# Design review: a nanobody against a Bacteroidota STAS/SEC14 domain-containing protein

## The starting design and how it sits

The starting design is a 121-residue nanobody (VHH) set against helices, strands and loops of a STAS/SEC14 domain-containing protein from Bacteroidota. All structures and outcomes described here are computed predictions, and none has been measured in an experiment.

Target sequence, which may be one domain of the protein: MITIAENAQYSLKVDISKNRAFLKINGFWRNKEDIPGYLHDWDEAIHKLTKDFTLLTDATDMTIHPGDVRDVHSKAQEKIINAGVKKVAELHSKSVASMQLDGVSSESGMPKKNFNNKEEALKWLDA

Starting nanobody: QVQLQESGGGLVQPGGSLRLSCAASGFTFSNYFMYWVRQAPEKGLEWVSTITLSGKVSYYKESVKGRFTVSRDNAKNTLYLQMNSLKPEDAAQYYCATGLGFFFGLHLDYRGQGTQVTVSS

Structure prediction before any mutation:
Amino acid sequence: MITIAENAQYSLKVDISKNRAFLKINGFWRNKEDIPGYLHDWDEAIHKLTKDFTLLTDATDMTIHPGDVRDVHSKAQEKIINAGVKKVAELHSKSVASMQLDGVSSESGMPKKNFNNKEEALKWLDA
Amino acid sequence: QVQLQESGGGLVQPGGSLRLSCAASGFTFSNYFMYWVRQAPEKGLEWVSTITLSGKVSYYKESVKGRFTVSRDNAKNTLYLQMNSLKPEDAAQYYCATGLGFFFGLHLDYRGQGTQVTVSS
């Protein structure tokens, strides 16, 4: 397990043997200035991964982020897609997961599934 | 204020082609994933296609793969859907959509009024 970044706002780690990235989002990001290295850290993580990598995003401690952060998330998502991610598991709190657990995300064609249980998310990524 | 305006629908024979357009305003178009969804009478919304910020990657519902092509022109704030080899089951009201989500997935916070596609002999 290699730590790319670990700070108050997020942690980003890579397991080269599993070809997997682990993102933890902590709390509330007010604007781009709270996360100045985030997109660069994703570039570093992607450099250590190969095509068909998997991603676990732990958002269980995340609150709703404002619009100022939205474009940063969109840009990170595009980097991840362009790098050839195979599966993305998004782990949400039970309240957020119940609002986002539907068939609509599987209908977007993007390789993502929502979970409220980490072991189930990891089993899905391992399949 | 986010506004999306679809156009280009119409009546076409089976096997025909149509090109849909979606003019966007009120937001920074190039910062948002865009979607095409459709709704046939007495049915729910059905996802059709997704396109990334730059347009480099696109996703399609299996039944339209190879027949439909989504594209975007970020300089003109316009989303397109080229529909070839149209079938009766493609007949629907077509909407472009976008959202404010922070995660991967379909985002339907905003959509337009739609444009009607009718396929009949």

Numbering runs sequentially along each chain and follows no antibody scheme.

CDR1 and CDR2 lie along the helical stretch from target Arg70 to Ile81. In CDR3, binder Phe102, Phe103 and Phe104 reach from that helix to strand residues such as target Val88, Glu90 and His92. Binder Trp47, Thr50 and Tyr59 meet the target loop from Glu107 to Met110. Each mutant is built on and compared with the current lead, which at first is this design.

## CDR1 and CDR2 along the helix

Leu53→Tyr, in CDR2, scores far below the starting design. The leucine rests against target Ser74, Lys75 and Glu78, and its backbone forms a hydrogen bond with Glu78. With tyrosine, the nanobody has no reliable predicted placement. A large ring may be hard to fit so close to the helix, although there are no new contacts to confirm this.

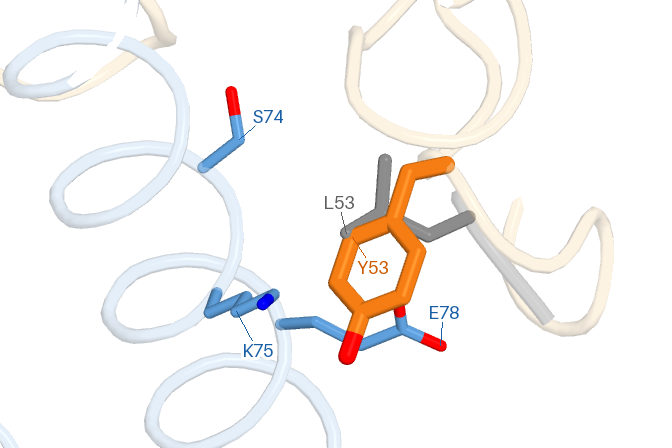
Leu53→Tyr, with the old side chain in gray, the new one in orange, and target Ser74, Lys75 and Glu78 in blue. Dashes in these pictures mark polar contacts in a single prediction; the text goes by what most predictions agree on, which may be fewer bonds.

Phe33→Asn, in CDR1, is expected to hurt badly. The phenylalanine covers target Gln77, Ile81 and Met110, spanning the helix and the neighbouring loop, whereas the mutant cannot be placed with confidence. Asparagine is smaller and polar, so it probably makes a poor cover for this largely nonpolar patch.

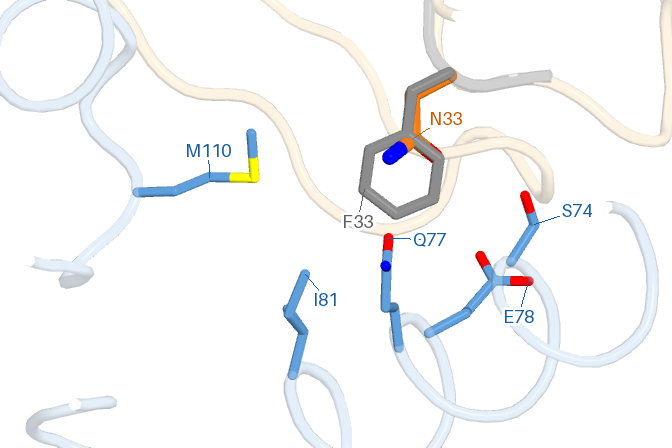
Phe33→Asn, laid onto the earlier design's pose, near target Gln77, Ile81 and Met110.

A mutant combining Phe33→Arg, Leu53→His and Phe102→Ile ranks worse than the starting design. Besides changing both positions just discussed, it removes the CDR3 ring that lies against target Met62, His65 and His73. Its pose is uncertain. Lost nonpolar packing is a plausible cause, but the cost cannot be divided among the substitutions.

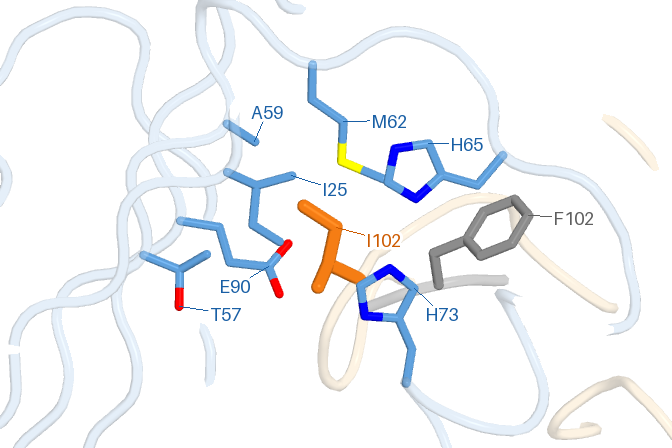
Phe102→Ile among target residues including Met62, His65 and His73.

## CDR3 and the loop-facing side of CDR2

Together, Leu53→Tyr, Phe103→Pro and Leu106→Pro score far below the starting design. Binder Phe103 originally contacts target Ala59, Met62, Glu90 and His92, with a backbone hydrogen bond to Gln77, while binder Leu106 meets target Val104. No dependable pose emerges for the mutant. Prolines could distort CDR3, but Leu53→Tyr is already very costly alone, so this result says little about them.

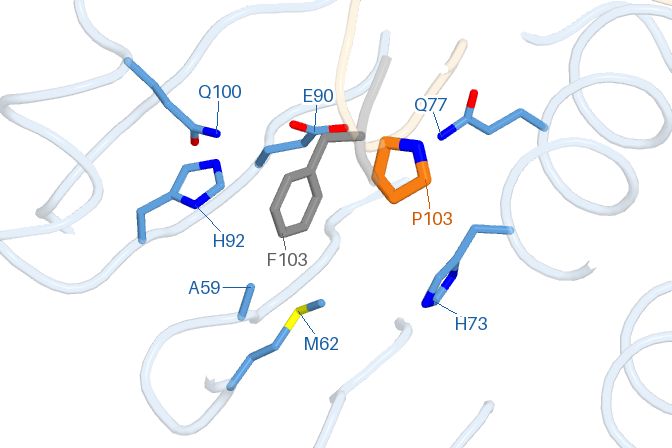
Phe103→Pro, laid onto the earlier design's pose, near target Ala59, Met62, Glu90 and His92.

His107→Arg, in CDR3, scores above the starting design and becomes the current lead. The histidine has no consistent partner on the target, whereas the longer arginine brushes target Met99, Gln100 and Leu101. Binder Phe104 also gains packing against target Met110. No salt bridge appears, so the benefit may come from extra reach or a small adjustment of CDR3. Arg107 is carried forward.

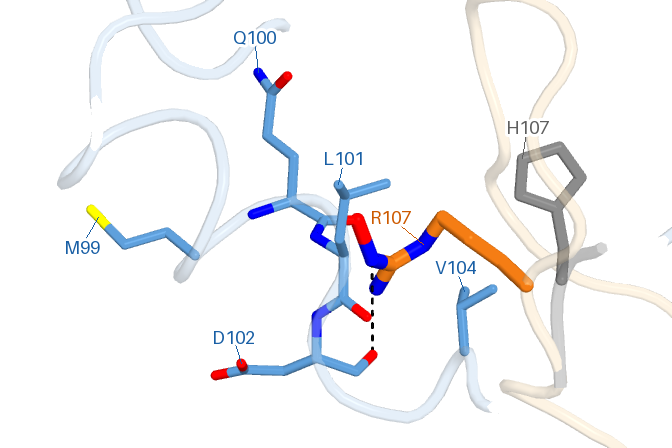
His107→Arg beside target Met99, Gln100 and Leu101.

Tyr59→Trp, in CDR2, ranks far worse than the current lead. The tyrosine lies on the target loop at Gly109, Met110 and Pro111, and the tryptophan mutant finds no convincing position. The larger indole may not fit against that loop as the rest of this lead is arranged.

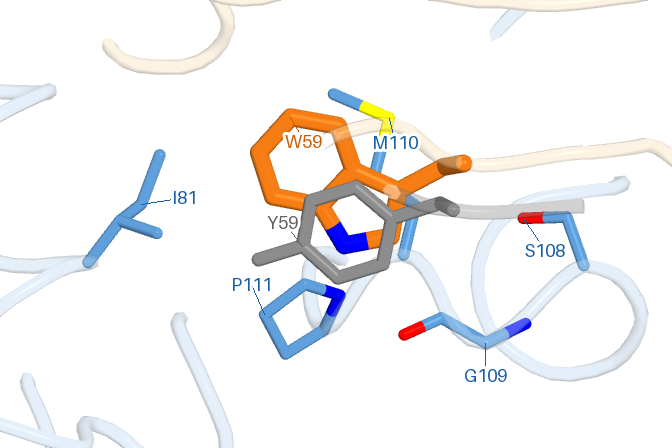
Tyr59→Trp near target Gly109, Met110 and Pro111.

Gly99→Tyr, in CDR3, is expected to hurt greatly. The glycine makes no stable contact with the target and the mutant's placement is unresolved, so contacts do not explain the loss. The loop may need the space or backbone freedom that glycine provides.

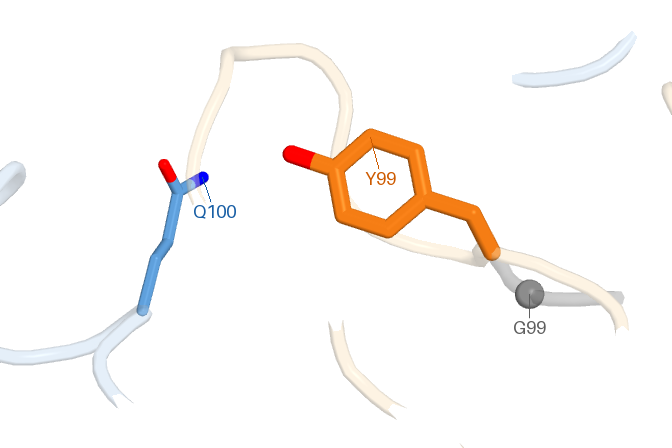
Gly99→Tyr shown with target Gln100.

Tyr59→Thr scores below the current lead. Where the tyrosine spans target Gly109, Met110 and Pro111, threonine only grazes Gly109. Binder Phe102 picks up contact with target Arg70, which apparently does not compensate. A short side chain seems to leave too much of the target loop uncovered.

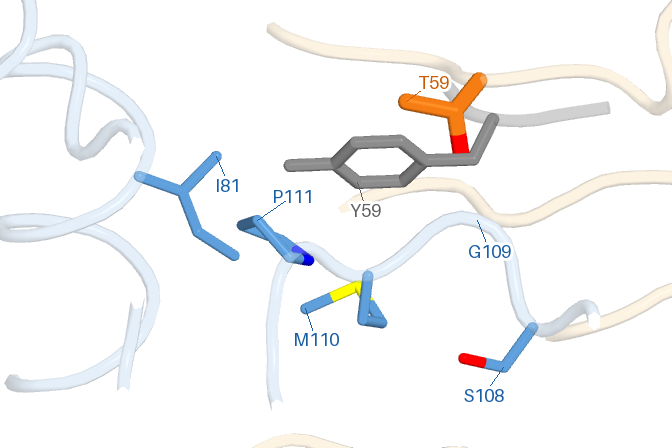
Tyr59→Thr near target Gly109, Met110 and Pro111.

The combination of Leu53→Ile, Gly101→Asp and Phe103→Gln ranks far worse. In the current lead, binder Gly101 only skims target Arg70 and Ser74, while binder Phe103 sits among target Thr57, Ala59, Met62, Glu90 and His92. The mutant has no trustworthy pose. Losing that ring, adding a charge to CDR3 or branching the side chain at position 53 could each contribute, and none is tested separately.

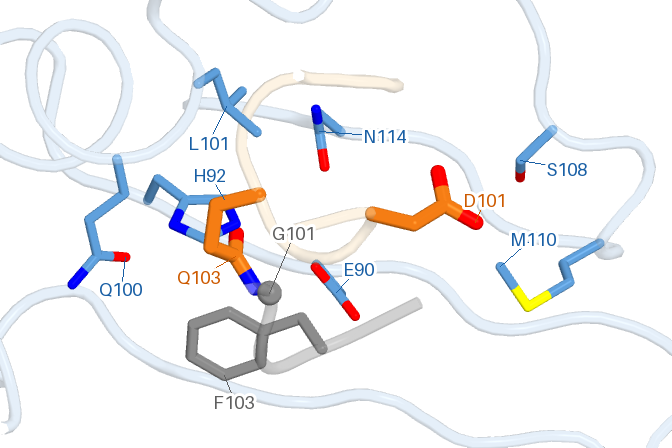
Phe103→Gln and Gly101→Asp, laid onto the earlier design's pose, with target residues including Glu90, His92 and Met110.

## The surface between helix, strands and loop

Leu53→Pro, Tyr59→Trp and Gly101→Trp together score far above the current lead, and all three are carried forward with Arg107. The pose shifts. In place of glycine's glancing contact, binder Trp101 nestles against target Gln77, Ile81, Val85, Val88, Met110, Pro111 and Lys112, with backbone hydrogen bonds to Gln77 and Lys112. Binder Trp59 keeps the contacts with target Met110 and Pro111 and exchanges Gly109 for Ile81. Binder Pro53 retains only packing against target Glu78.

Elsewhere, binder Tyr32 gains packing and a hydrogen bond with target Asp71, and binder Trp47 trades target Glu107 for Met110. Binder Phe102 leaves target Met62 and His73. Filling a largely hydrophobic site with an indole is an attractive explanation for the gain, but this mutant does not isolate Trp101. It also shows that context matters, since Tyr59→Trp is very costly alone yet is accommodated in this combination.

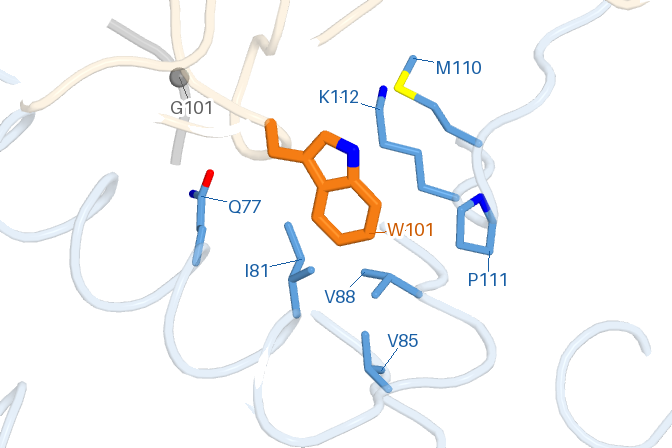
Gly101→Trp, with the old binder laid onto the new pose, among target Gln77, Ile81, Val85, Val88, Met110, Pro111 and Lys112.

A mutant with Asn31→His, Pro53→Asn and Gly105→Ile, one substitution in each CDR, ranks far worse than the new lead. Before the change, the backbone of binder Asn31 forms a hydrogen bond with target Ser74, binder Pro53 rests on target Glu78, and binder Gly105 lightly touches target Leu101. Afterwards the placement is uncertain. Lost rigidity in CDR2 or crowding in CDR3 might be responsible, but the contacts cannot settle it.

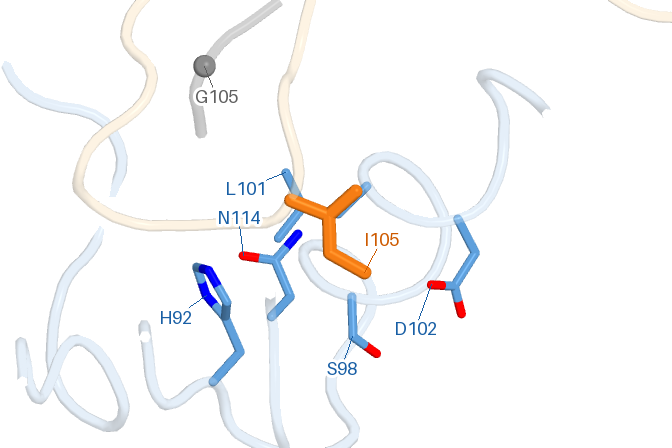
Gly105→Ile, laid onto the earlier design's pose, with target residues including His92, Leu101 and Asp102.

Trp101→Glu is expected to hurt severely. The glutamate keeps the backbone hydrogen bond to target Lys112 and contact with Met110, and adds a hydrogen bond to Ser108. It gives up target Gln77, Ile81, Val85, Val88 and Pro111. Binder Phe102 also loses target Leu55 and Thr57, and binder Trp47 moves from target Met110 back to Glu107. New contacts from binder Phe33 to target Met110 and from binder Leu45 to target Val104 do not make up the difference. The likely lesson is that a charged group, even with a hydrogen bond, cannot replace broad nonpolar packing here.

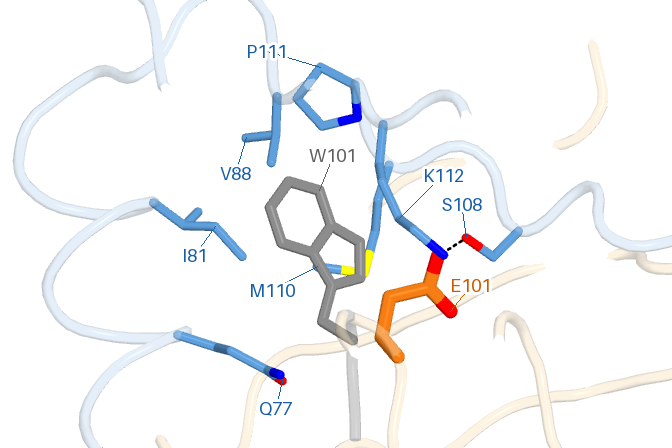
Trp101→Glu with target residues including Ile81, Ser108, Met110 and Lys112.

Trp101→Tyr scores far below the current lead. The tryptophan links target Ile81 on the helix, Val88 on a strand and Met110 on the loop, while the tyrosine mutant yields no reliable pose. Aromatic character alone therefore seems insufficient, and the size and shape of the fused rings probably matter.

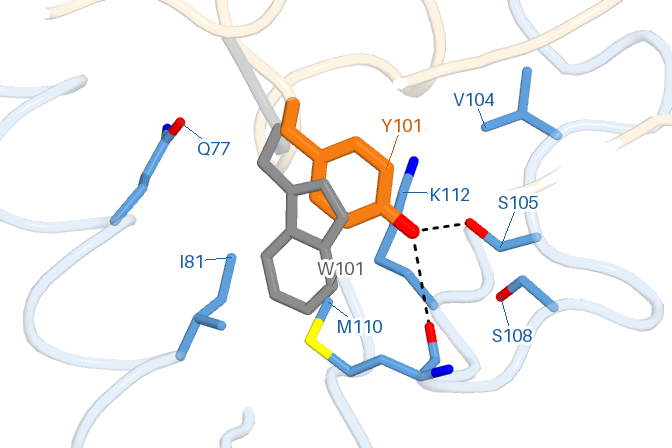
Trp101→Tyr near target Gln77, Ile81, Met110 and Lys112.

With Phe33→Leu, Trp101→Gln and Gly105→Trp, the design ranks far worse. These substitutions remove the CDR1 ring from target Gln77 and Ile81, replace the CDR3 indole with an amide, and add bulk where glycine just reaches target Leu101. The resulting complex is poorly defined. The single substitutions at binder position 101 suggest that losing tryptophan could be enough, leaving the effects of the other changes unknown.

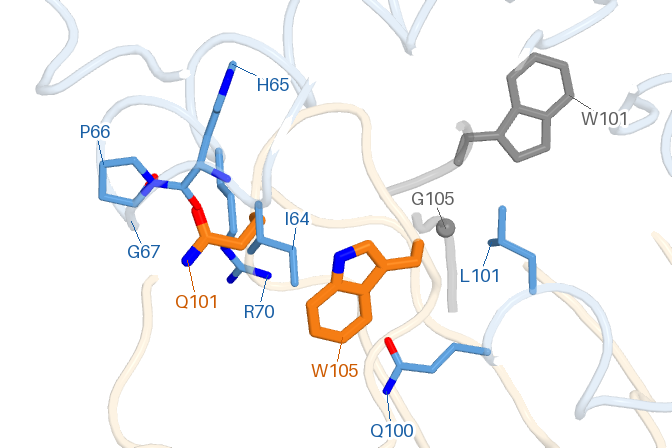
Trp101→Gln and Gly105→Trp, laid onto the earlier design's pose, with target residues including Ile64, Arg70 and Leu101.

## The CDR3 residues flanking Trp101

Phe102→Ser is expected to hurt heavily. In the current lead, this ring lies between target Leu55, Thr57 and Val88 on the strands and Gln77 and Ile80 on the helix, and its backbone forms a hydrogen bond with Gln77. The serine mutant cannot be positioned reliably. Serine could in principle keep the backbone bond, so the loss of hydrophobic bulk is the likelier cause.

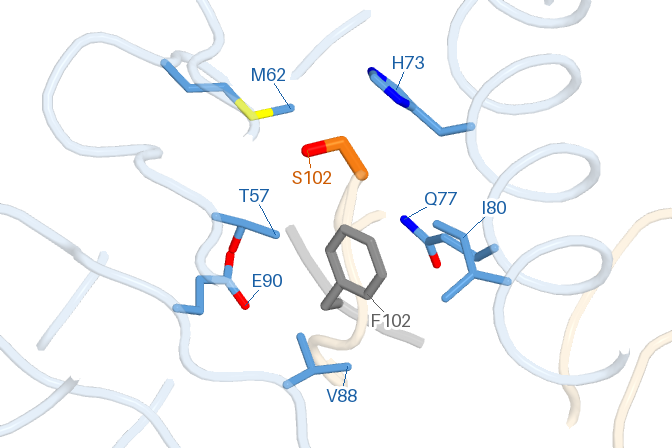
Phe102→Ser, laid onto the earlier design's pose, near target Thr57, Gln77, Ile80 and Val88.

Leu100→Lys scores far below the current lead. The leucine leans on target Arg70, His73 and Ser74, and with lysine the prediction settles on no clear pose. A positive charge near Arg70 may be repelled, and lysine may also cover the helix less well than branched, nonpolar leucine.

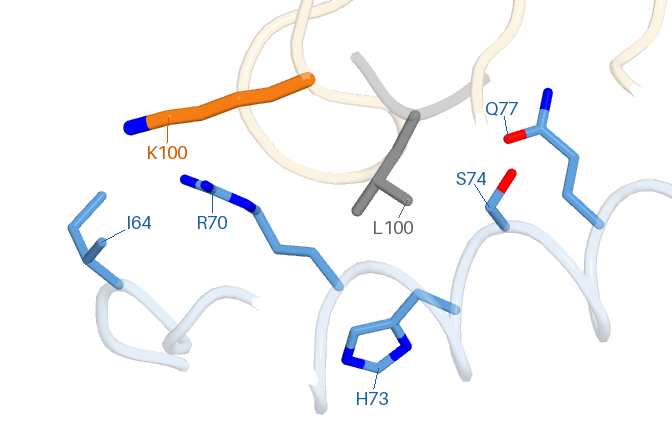
Leu100→Lys beside target Arg70, His73 and Ser74.

## The whole interface and what the target wants

The best design overall carries Leu53→Pro, Tyr59→Trp, Gly101→Trp and His107→Arg. It ranks far better than the starting design, and its interface is predicted with confidence.

Final nanobody: QVQLQESGGGLVQPGGSLRLSCAASGFTFSNYFMYWVRQAPEKGLEWVSTITPSGKVSWYKESVKGRFTVSRDNAKNTLYLQMNSLKPEDAAQYYCATGLWFFFGLRLDYRGQGTQVTVSS

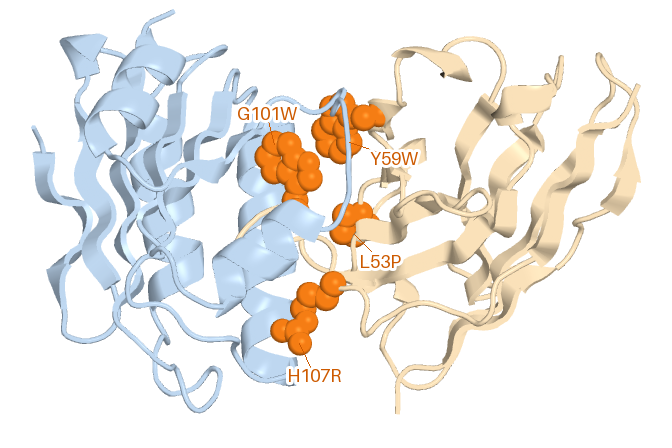
The whole final complex, with the target in pale blue, the binder in pale orange and the side chains that differ from the start as orange spheres.

The predictions favor a hydrophobic, aromatic CDR3. Its best-supported features are tryptophan at binder position 101, against target Ile81, Val88 and Met110; phenylalanine at 102, between helix and strands; and leucine at 100, beside target Arg70. In the final pose, binder Phe103 reaches target Leu23, Ile25 and Met62, and binder Phe104 covers target Met62, Thr63, Ile64 and His92, although neither is varied alone. Arginine is preferred to histidine at binder position 107 and ends up against target Ile64.

Around this core, the predictions favor keeping aromatic residues at binder positions 33 and 59, with Trp59 supported only alongside Pro53 and Trp101. Polar groups line the helix, where binder Asn31 forms a backbone hydrogen bond with target Ser74, binder Tyr32 bonds to target Asp71, and binder Thr52 and Ser54 bond to target Glu78.

The predictions argue against small polar replacements for binder Phe33, Tyr59 or Phe102, glutamate or tyrosine at 101, lysine at 100, and tyrosine at 53 or 99. Each of these preferences comes from a particular lead and is worth rechecking whenever the pose shifts.